Engineer: How does an antibody grip a sheet where greasy valines and an isoleucine lie among charged side chains, with exposed leucines on an adjoining loop? That is the problem posed by this WGR domain-containing protein from Enterobacterales.

The target sequence is: MPRFEKGTRFYTLTLEQDLLGDWVVVTVYGRTGSSLGQVRIHAFPDKGEAQRYFDAECVRRLKRGYLSASS

The starting Fv, with heavy chain (HC) and light chain (LC), is: VH: DVKLVESGGGLVKPGGSLKLSCAASGFKGSGPLQSWVRQTPEKRLEWVAIILDRLGLDYYSDSVKGRFTISRDNAKNTLYLQMSSLKSEDTAMYYCTRTRYRRGGTFGMDYWGQGTSVTVSS VL: DIQMTQSPASLSASVGETVTITCRASGNIDDYLAWYQQKQGKSPQLLVYNANNLADGVPSRFSGSGSGTQYSLKINSLQPEDFGSYYCQHLYQFPYTFGGGTKLEIK

A model of the two together, with the target as the first chain:
């Protein structure tokens, strides 16, 4: 489960199955210490497409100056 | 035949504790968003808490933060709400909910249980 | 927190009439807006998600519209089974607040 941080901003995401078995990328972002986080969910026809989106989002965070904080 | 069933409600005095359960059946997975919503005697709906279990995140409304804990048992596909330091204003019907993803949009609370009643009274 | 102001609080209408319920958000919610119907003694049911998409099985006489901070639910040709309460909710960011509800009574 990767986590990315830039100053007080965070961005984290996971790949999982929805209630009906569809593959989704769940993203959560906001500011550390705030209760005002946002959730966005992206569905894909298969796991391979979901994985490509997931990987691209991770690369995009690094290009935007976020630092990996994954454990 | 998807189904959510809440239990664990009851009558309790102020300062008391209750643990609510929500058993899920017929779903193929746990889903990304699982929450508790309550309905007051005045019929107002209040969002209480949400868990994003795979991300290790949970969020609470300010009115319950520090007193309520949302959790899951993934093996049982069961959502919990541990309530402590209960107040009269916590009196409500408590629903568990789950969200389904759709390609035209990402949000709505698609599935609701029947509710379990909590009354906090002296 | 984003607050939802729903109006009217109650409404009486006859079968066959068209009614409109409105919600105003205190900040932009980018169409992350849901509508629910609650019949007496039942739990809420999703009617509309993302402002203007009908949930499965919802009759086409229901429609959602709006953008930004102003949203509406319209019920054309009201039927006896449509009476009950209606709620909006934003899902733009936590907390996911609800409107105060509209009780729809049929004359």

Analyst: It has to cover the nonpolar surface while leaving polar groups with partners or water. All structures and binding changes here are computed predictions, with no laboratory measurement behind them. Numbering runs sequentially along each chain rather than following an antibody scheme. Each mutant is compared with the incumbent, the best design so far.

Engineer: What does HC Gly31Tyr + LC Tyr32Asp do, in the first loop of each chain?

Analyst: The pair is predicted to be strongly deleterious, leaving no reliable bound structure. HC Gly31 only grazes target Glu16 and Leu19, while LC Tyr32 lies against target Arg40 and hydrogen-bonds to it. Aspartate could complement that charge but gives up the ring, and tyrosine may not fit where glycine does. Either could be responsible.

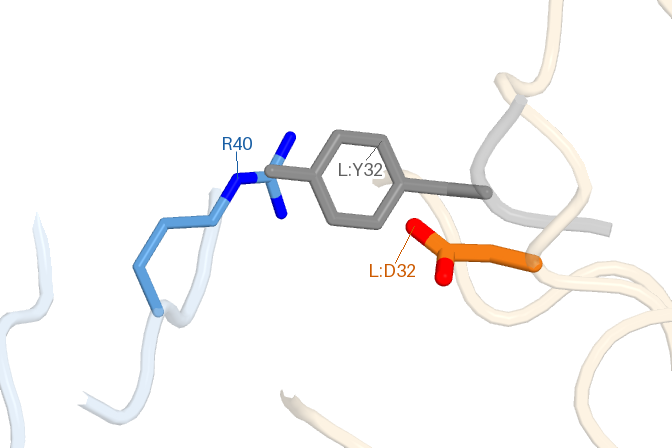
LC Tyr32Asp is shown by target Arg40, with the old side chain gray, the new one orange and target residues blue. Throughout, dashed lines are the polar contacts of just the one model drawn; the text goes by what most predictions agree on, which may be fewer bonds.

Engineer: And LC Leu91Tyr, in CDR-L3?

Analyst: This mutant is expected to be a stronger binder and becomes the incumbent. Both side chains merely brush target Arg40. Elsewhere, HC Leu55 picks up target Val26. The contacts offer no clear explanation, though the ring may support the neighbouring loops.

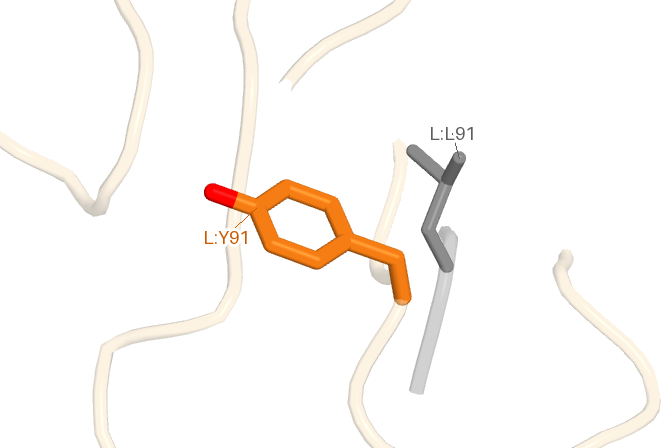
LC Leu91Tyr is shown, with no target residue near enough to draw.

Engineer: What about HC Leu52Ile, in CDR-H2?

Analyst: It is predicted to be neutral, so the incumbent stays. Leucine rests on target Val39, whereas isoleucine lightly touches target Val26, Val28 and Val39. HC Leu33 moves onto Val39, and HC Leu55 leaves Val26. This valine patch seems to accept either aliphatic shape.

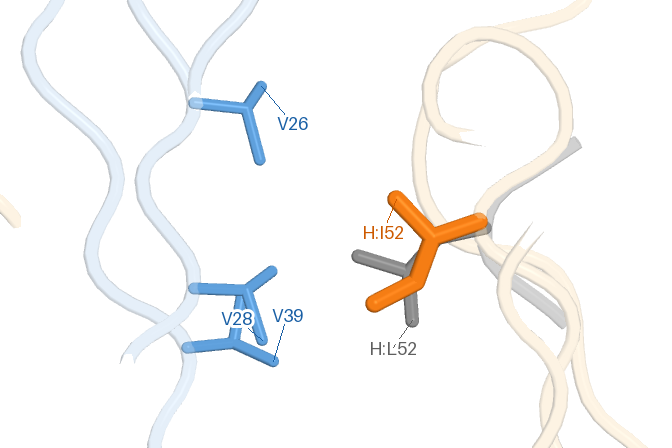
HC Leu52Ile is shown with target Val26, Val28 and Val39.

Engineer: How does HC Pro32Glu fare, in CDR-H1?

Analyst: Expect a far weaker binder, with no dependable binding mode. Proline sits against target Val26 and restrains its own loop. Glutamate probably loosens that loop while bringing a negative charge to a nonpolar spot near target Glu16 and Asp18.

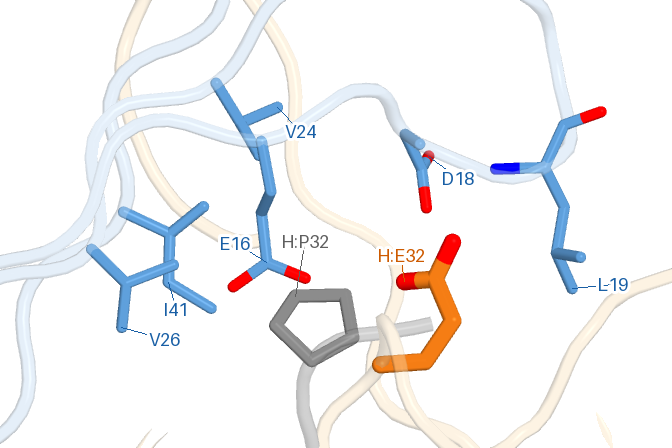
HC Pro32Glu, overlaid on the earlier pose, is shown with target Glu16, Asp18 and Val26 among its neighbours.

Engineer: And HC Gly29Glu, in the same loop?

Analyst: The prediction is neutral. Glycine skims target Leu19, while glutamate lies along target Gln17, Asp18 and Leu19, with a backbone hydrogen bond to Leu19. HC Leu55 loses target Val26. The added contact brings no net gain, so this substitution is not kept.

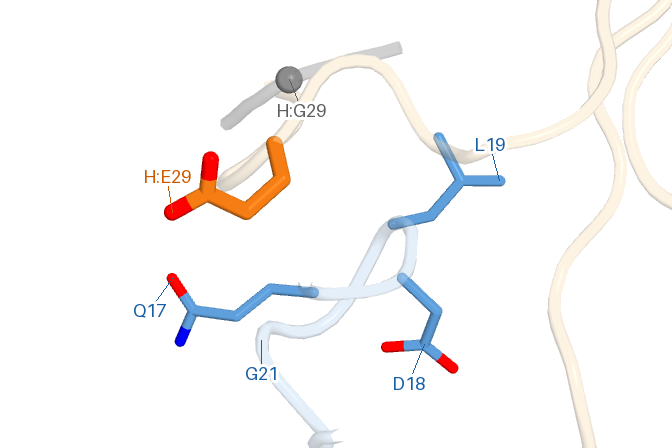
HC Gly29Glu is shown with target Gln17, Asp18, Leu19 and Gly21.

Engineer: What happens with HC Arg102Tyr, in CDR-H3?

Analyst: No real change in binding is expected. Arginine and tyrosine each make only glancing contact with target Ala43, which suggests a peripheral position where charge matters little. Arginine stays.

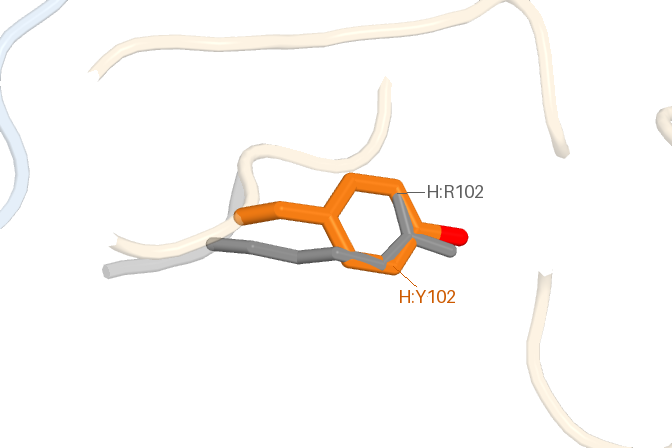
HC Arg102Tyr is shown, with no target residue within drawing range.

Engineer: What of HC Ser30Asp + LC Tyr92Arg?

Analyst: Together they are predicted to be deleterious. HC position 30 stays at the fringe of target Leu19. LC Arg92 keeps tyrosine's backbone hydrogen bond to target Arg40 and adds a bond to target Gln38, but it puts positive charge beside Arg40. Repulsion is plausible, although the aspartate may contribute too.

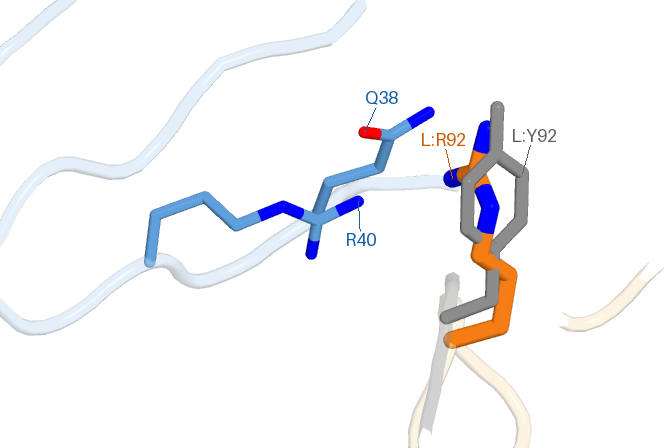
LC Tyr92Arg is shown with target Gln38 and Arg40.

Engineer: And HC Leu52Gln + HC Tyr101Asp?

Analyst: This is expected to be a much weaker binder, and no trustworthy complex emerges. HC Leu52 covers target Val39, and HC Tyr101, in CDR-H3, covers target Asp18, Val24 and Ile41. Both substitutions put polar groups by nonpolar surface, and the aspartate could also repel Asp18. This mutant cannot separate those effects.

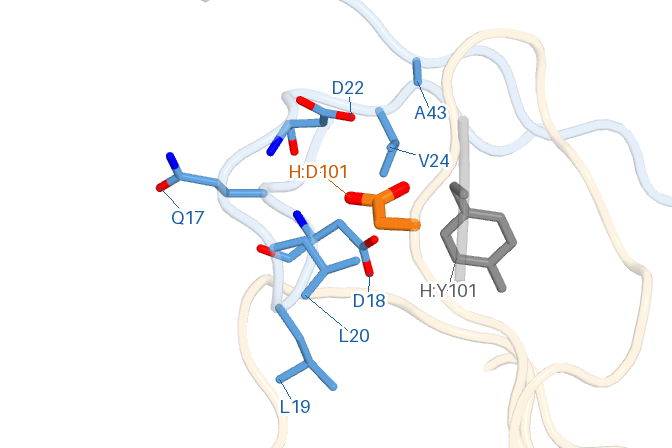
HC Tyr101Asp, overlaid on the earlier pose, is shown with target residues including Asp18, Leu19 and Val24.

Engineer: What does HC Leu52Gln do alone?

Analyst: It too is predicted to be strongly deleterious, again without a credible bound arrangement. Glutamine is roughly leucine's size, but target Val39 and the nearby valines offer its amide no side-chain hydrogen bonds. Since isoleucine is tolerated, nonpolar character seems to be the requirement. Glutamine suffices to explain the previous result, leaving the effect of HC Asp101 unknown.

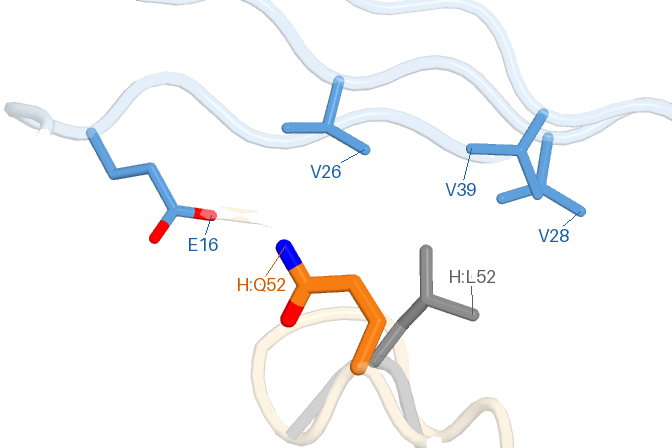
HC Leu52Gln, overlaid on the earlier pose, is shown with target Glu16, Val26, Val28 and Val39.

Engineer: How about HC Arg54Lys, also in CDR-H2?

Analyst: That swap is predicted to be neutral and is not retained. Lysine lies against target Glu16 just as arginine does. Either long, positive side chain appears to suit this acidic neighbour.

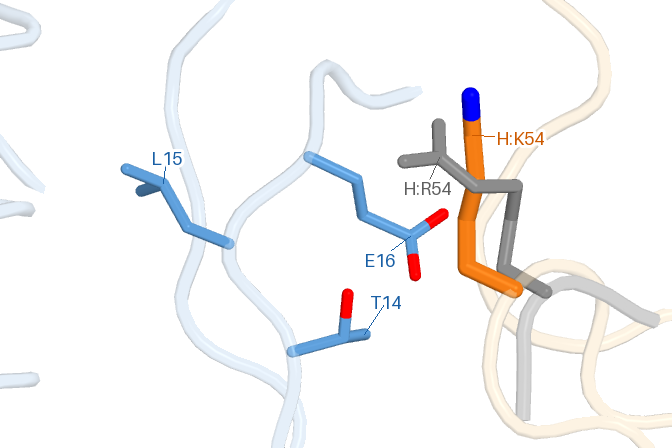
HC Arg54Lys is shown with target Thr14, Leu15 and Glu16.

Engineer: What is the outcome for HC Tyr101Trp?

Analyst: A weaker binder is expected. Tryptophan keeps target Ile41 and reaches target Ala43, but gives up tyrosine's contacts with target Asp18 and Val24. HC Leu55 also loses target Val26. The larger ring may fit poorly in the space tyrosine occupies.

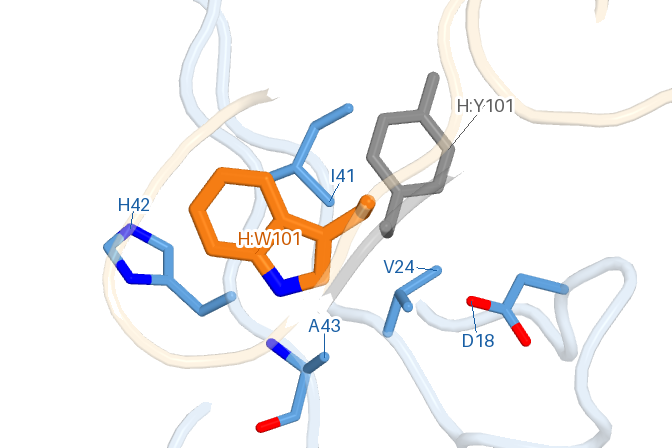
HC Tyr101Trp is shown with target Asp18, Val24, Ile41, His42 and Ala43.

Engineer: And HC Phe27Tyr + LC Tyr92Gly?

Analyst: The combination is predicted to be severely deleterious, with no well-defined complex. HC Phe27, in CDR-H1, leans on target Leu19, where an added hydroxyl might be unwelcome. LC Tyr92 bonds to target Arg40 through its backbone, which glycine could make too flexible. Neither substitution can be singled out.

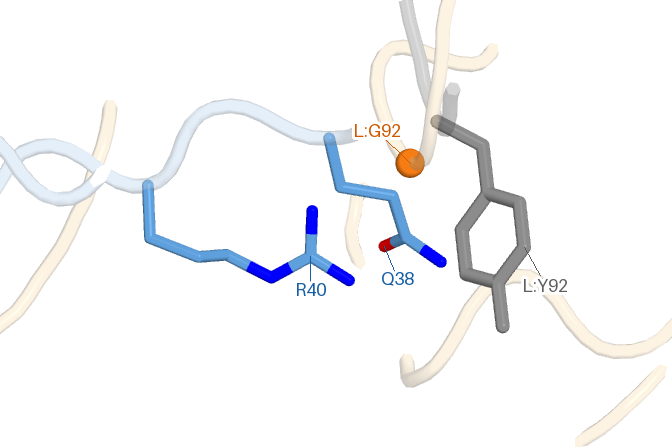
LC Tyr92Gly is shown with target Gln38 and Arg40.

Engineer: What about HC Leu33Trp, in CDR-H1?

Analyst: It is expected to be a weaker binder. Both residues contact target Ile41, so the contacts do not explain the loss. The bulky ring gains no new partner and may crowd its surroundings.

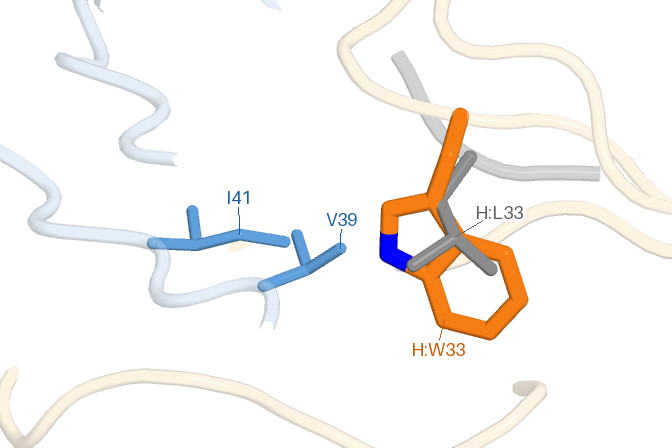
HC Leu33Trp is shown with target Val39 and Ile41.

Engineer: How does HC Tyr101Ala compare?

Analyst: This substitution is predicted to be beneficial, giving a new incumbent that also carries LC Tyr91. Alanine loses target Ile41 but still meets target Asp18 and Val24, and its backbone hydrogen-bonds to Asp18, a bond the previous incumbent lacks. With alanine ahead of tyrosine and tryptophan behind, less bulk may let the loop settle more comfortably.

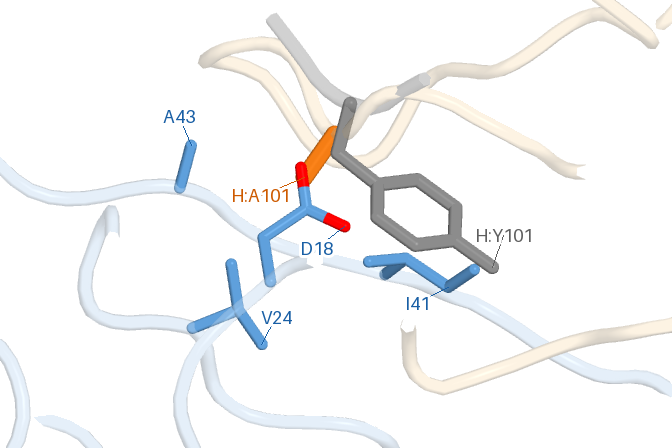
HC Tyr101Ala is shown with target Asp18, Val24, Ile41 and Ala43.

Engineer: What do HC Gly29Lys + HC Thr99Phe do?

Analyst: They are expected to give a stronger binder, and both are carried forward. HC Lys29 adds contact with target Gln17 and keeps the backbone bond to target Leu19 that glycine makes in this background. HC Phe99, in CDR-H3, only skirts target Leu19 and Ile41, like threonine.

Other contacts shift. HC Phe107 gains target Arg40, HC Ala101 trades target Asp18 for Ile41, and HC Pro32 trades Ile41 for target Glu16. HC Leu55 leaves target Val26, so that contact does not track the outcomes. The loops may be repacking, but neither substitution can take the credit alone.

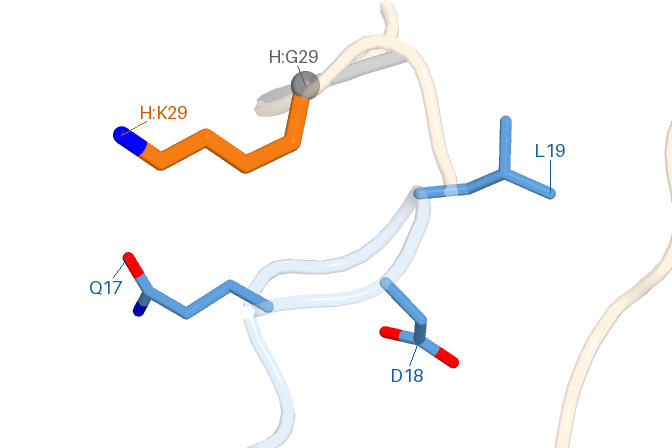
HC Gly29Lys is shown with target Gln17, Asp18 and Leu19.

Engineer: And HC Lys29Gly + LC Asp30Gly?

Analyst: The pair is predicted to be neutral, so the incumbent holds. HC position 29 loses target Gln17 and its backbone bond to target Leu19, while HC Arg103 gains target Phe44. LC position 30, in CDR-L1, has no lasting target contact either way. The lysine may be dispensable, though the second substitution could mask a loss.

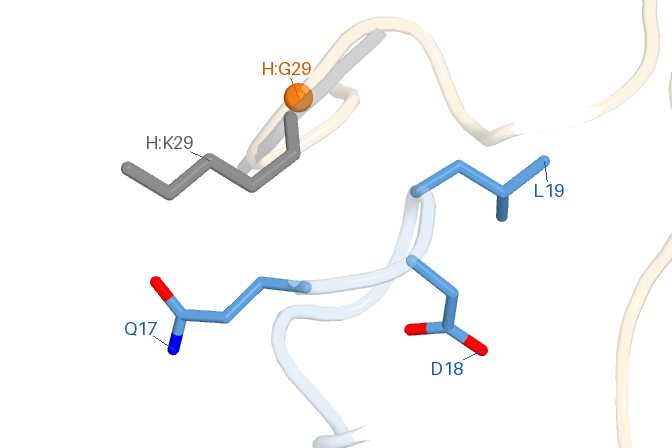
HC Lys29Gly is shown with target Gln17, Asp18 and Leu19.

Engineer: What about HC Arg100His, in CDR-H3?

Analyst: It is predicted to be deleterious. Histidine still contacts target Leu20, but HC Phe107 loses target Arg40. Arginine's reach and charge may better suit a loop containing target Asp18 and Asp22, although the contacts show no salt bridge.

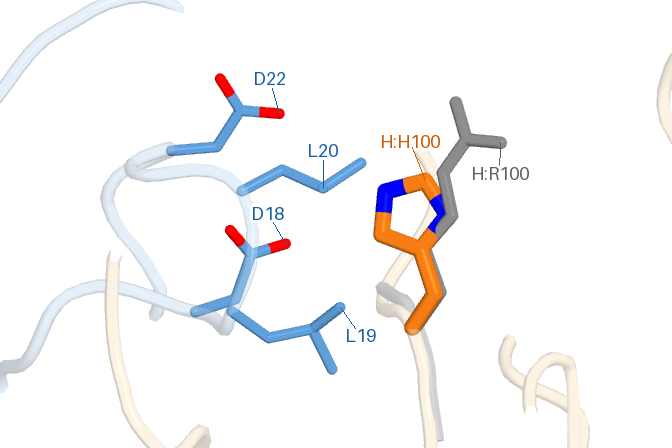
HC Arg100His is shown with target Asp18, Leu19, Leu20 and Asp22.

Engineer: Which design comes out best overall?

Analyst: The one with LC Leu91Tyr + HC Tyr101Ala + HC Gly29Lys + HC Thr99Phe. It is expected to be a far stronger binder than the start, and its interface is modelled with confidence.

Its sequence is: VH: DVKLVESGGGLVKPGGSLKLSCAASGFKKSGPLQSWVRQTPEKRLEWVAIILDRLGLDYYSDSVKGRFTISRDNAKNTLYLQMSSLKSEDTAMYYCTRFRARRGGTFGMDYWGQGTSVTVSS VL: DIQMTQSPASLSASVGETVTITCRASGNIDDYLAWYQQKQGKSPQLLVYNANNLADGVPSRFSGSGSGTQYSLKINSLQPEDFGSYYCQHYYQFPYTFGGGTKLEIK

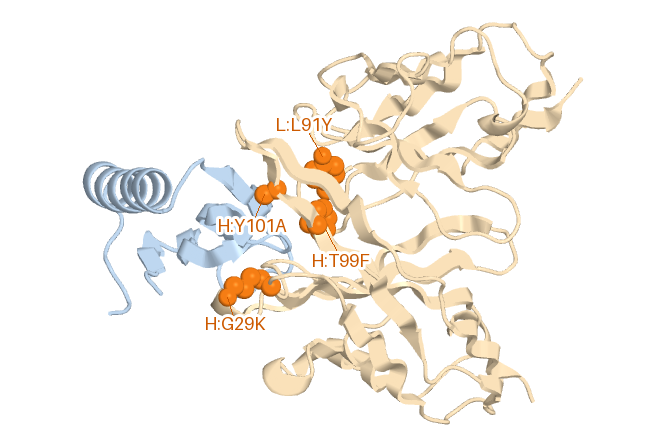
The final complex has the target pale blue, the binder pale orange and the substituted side chains as orange spheres.

Engineer: So what does this target want from a binder?

Analyst: The predictions favor compact, nonpolar side chains over the target's Val26, Val28, Val39 and Ile41: proline at HC 32, leucine at HC 33, leucine or isoleucine at HC 52, and alanine at HC 101. Target Leu19 and Leu20 are held by HC Phe27, Arg98, Arg100 and Tyr111, with backbone bonds from HC Lys28 and Lys29. Arginine or lysine at HC 54 suits target Glu16.

Along the target's Gly37 to Arg40 stretch, the best design keeps aromatic residues at LC 32, 92 and 94 and HC 107. Tyrosine at LC 91 is also favored despite little direct contact, while HC 29 and 102 appear tolerant.

The predictions argue against glutamine at HC 52, glutamate at HC 32, tryptophan at HC 33 or 101, and histidine at HC 100. Less certainly, because those substitutions come in pairs, they discourage giving up the tyrosines at LC 32 and 92 or placing positive charge beside target Arg40.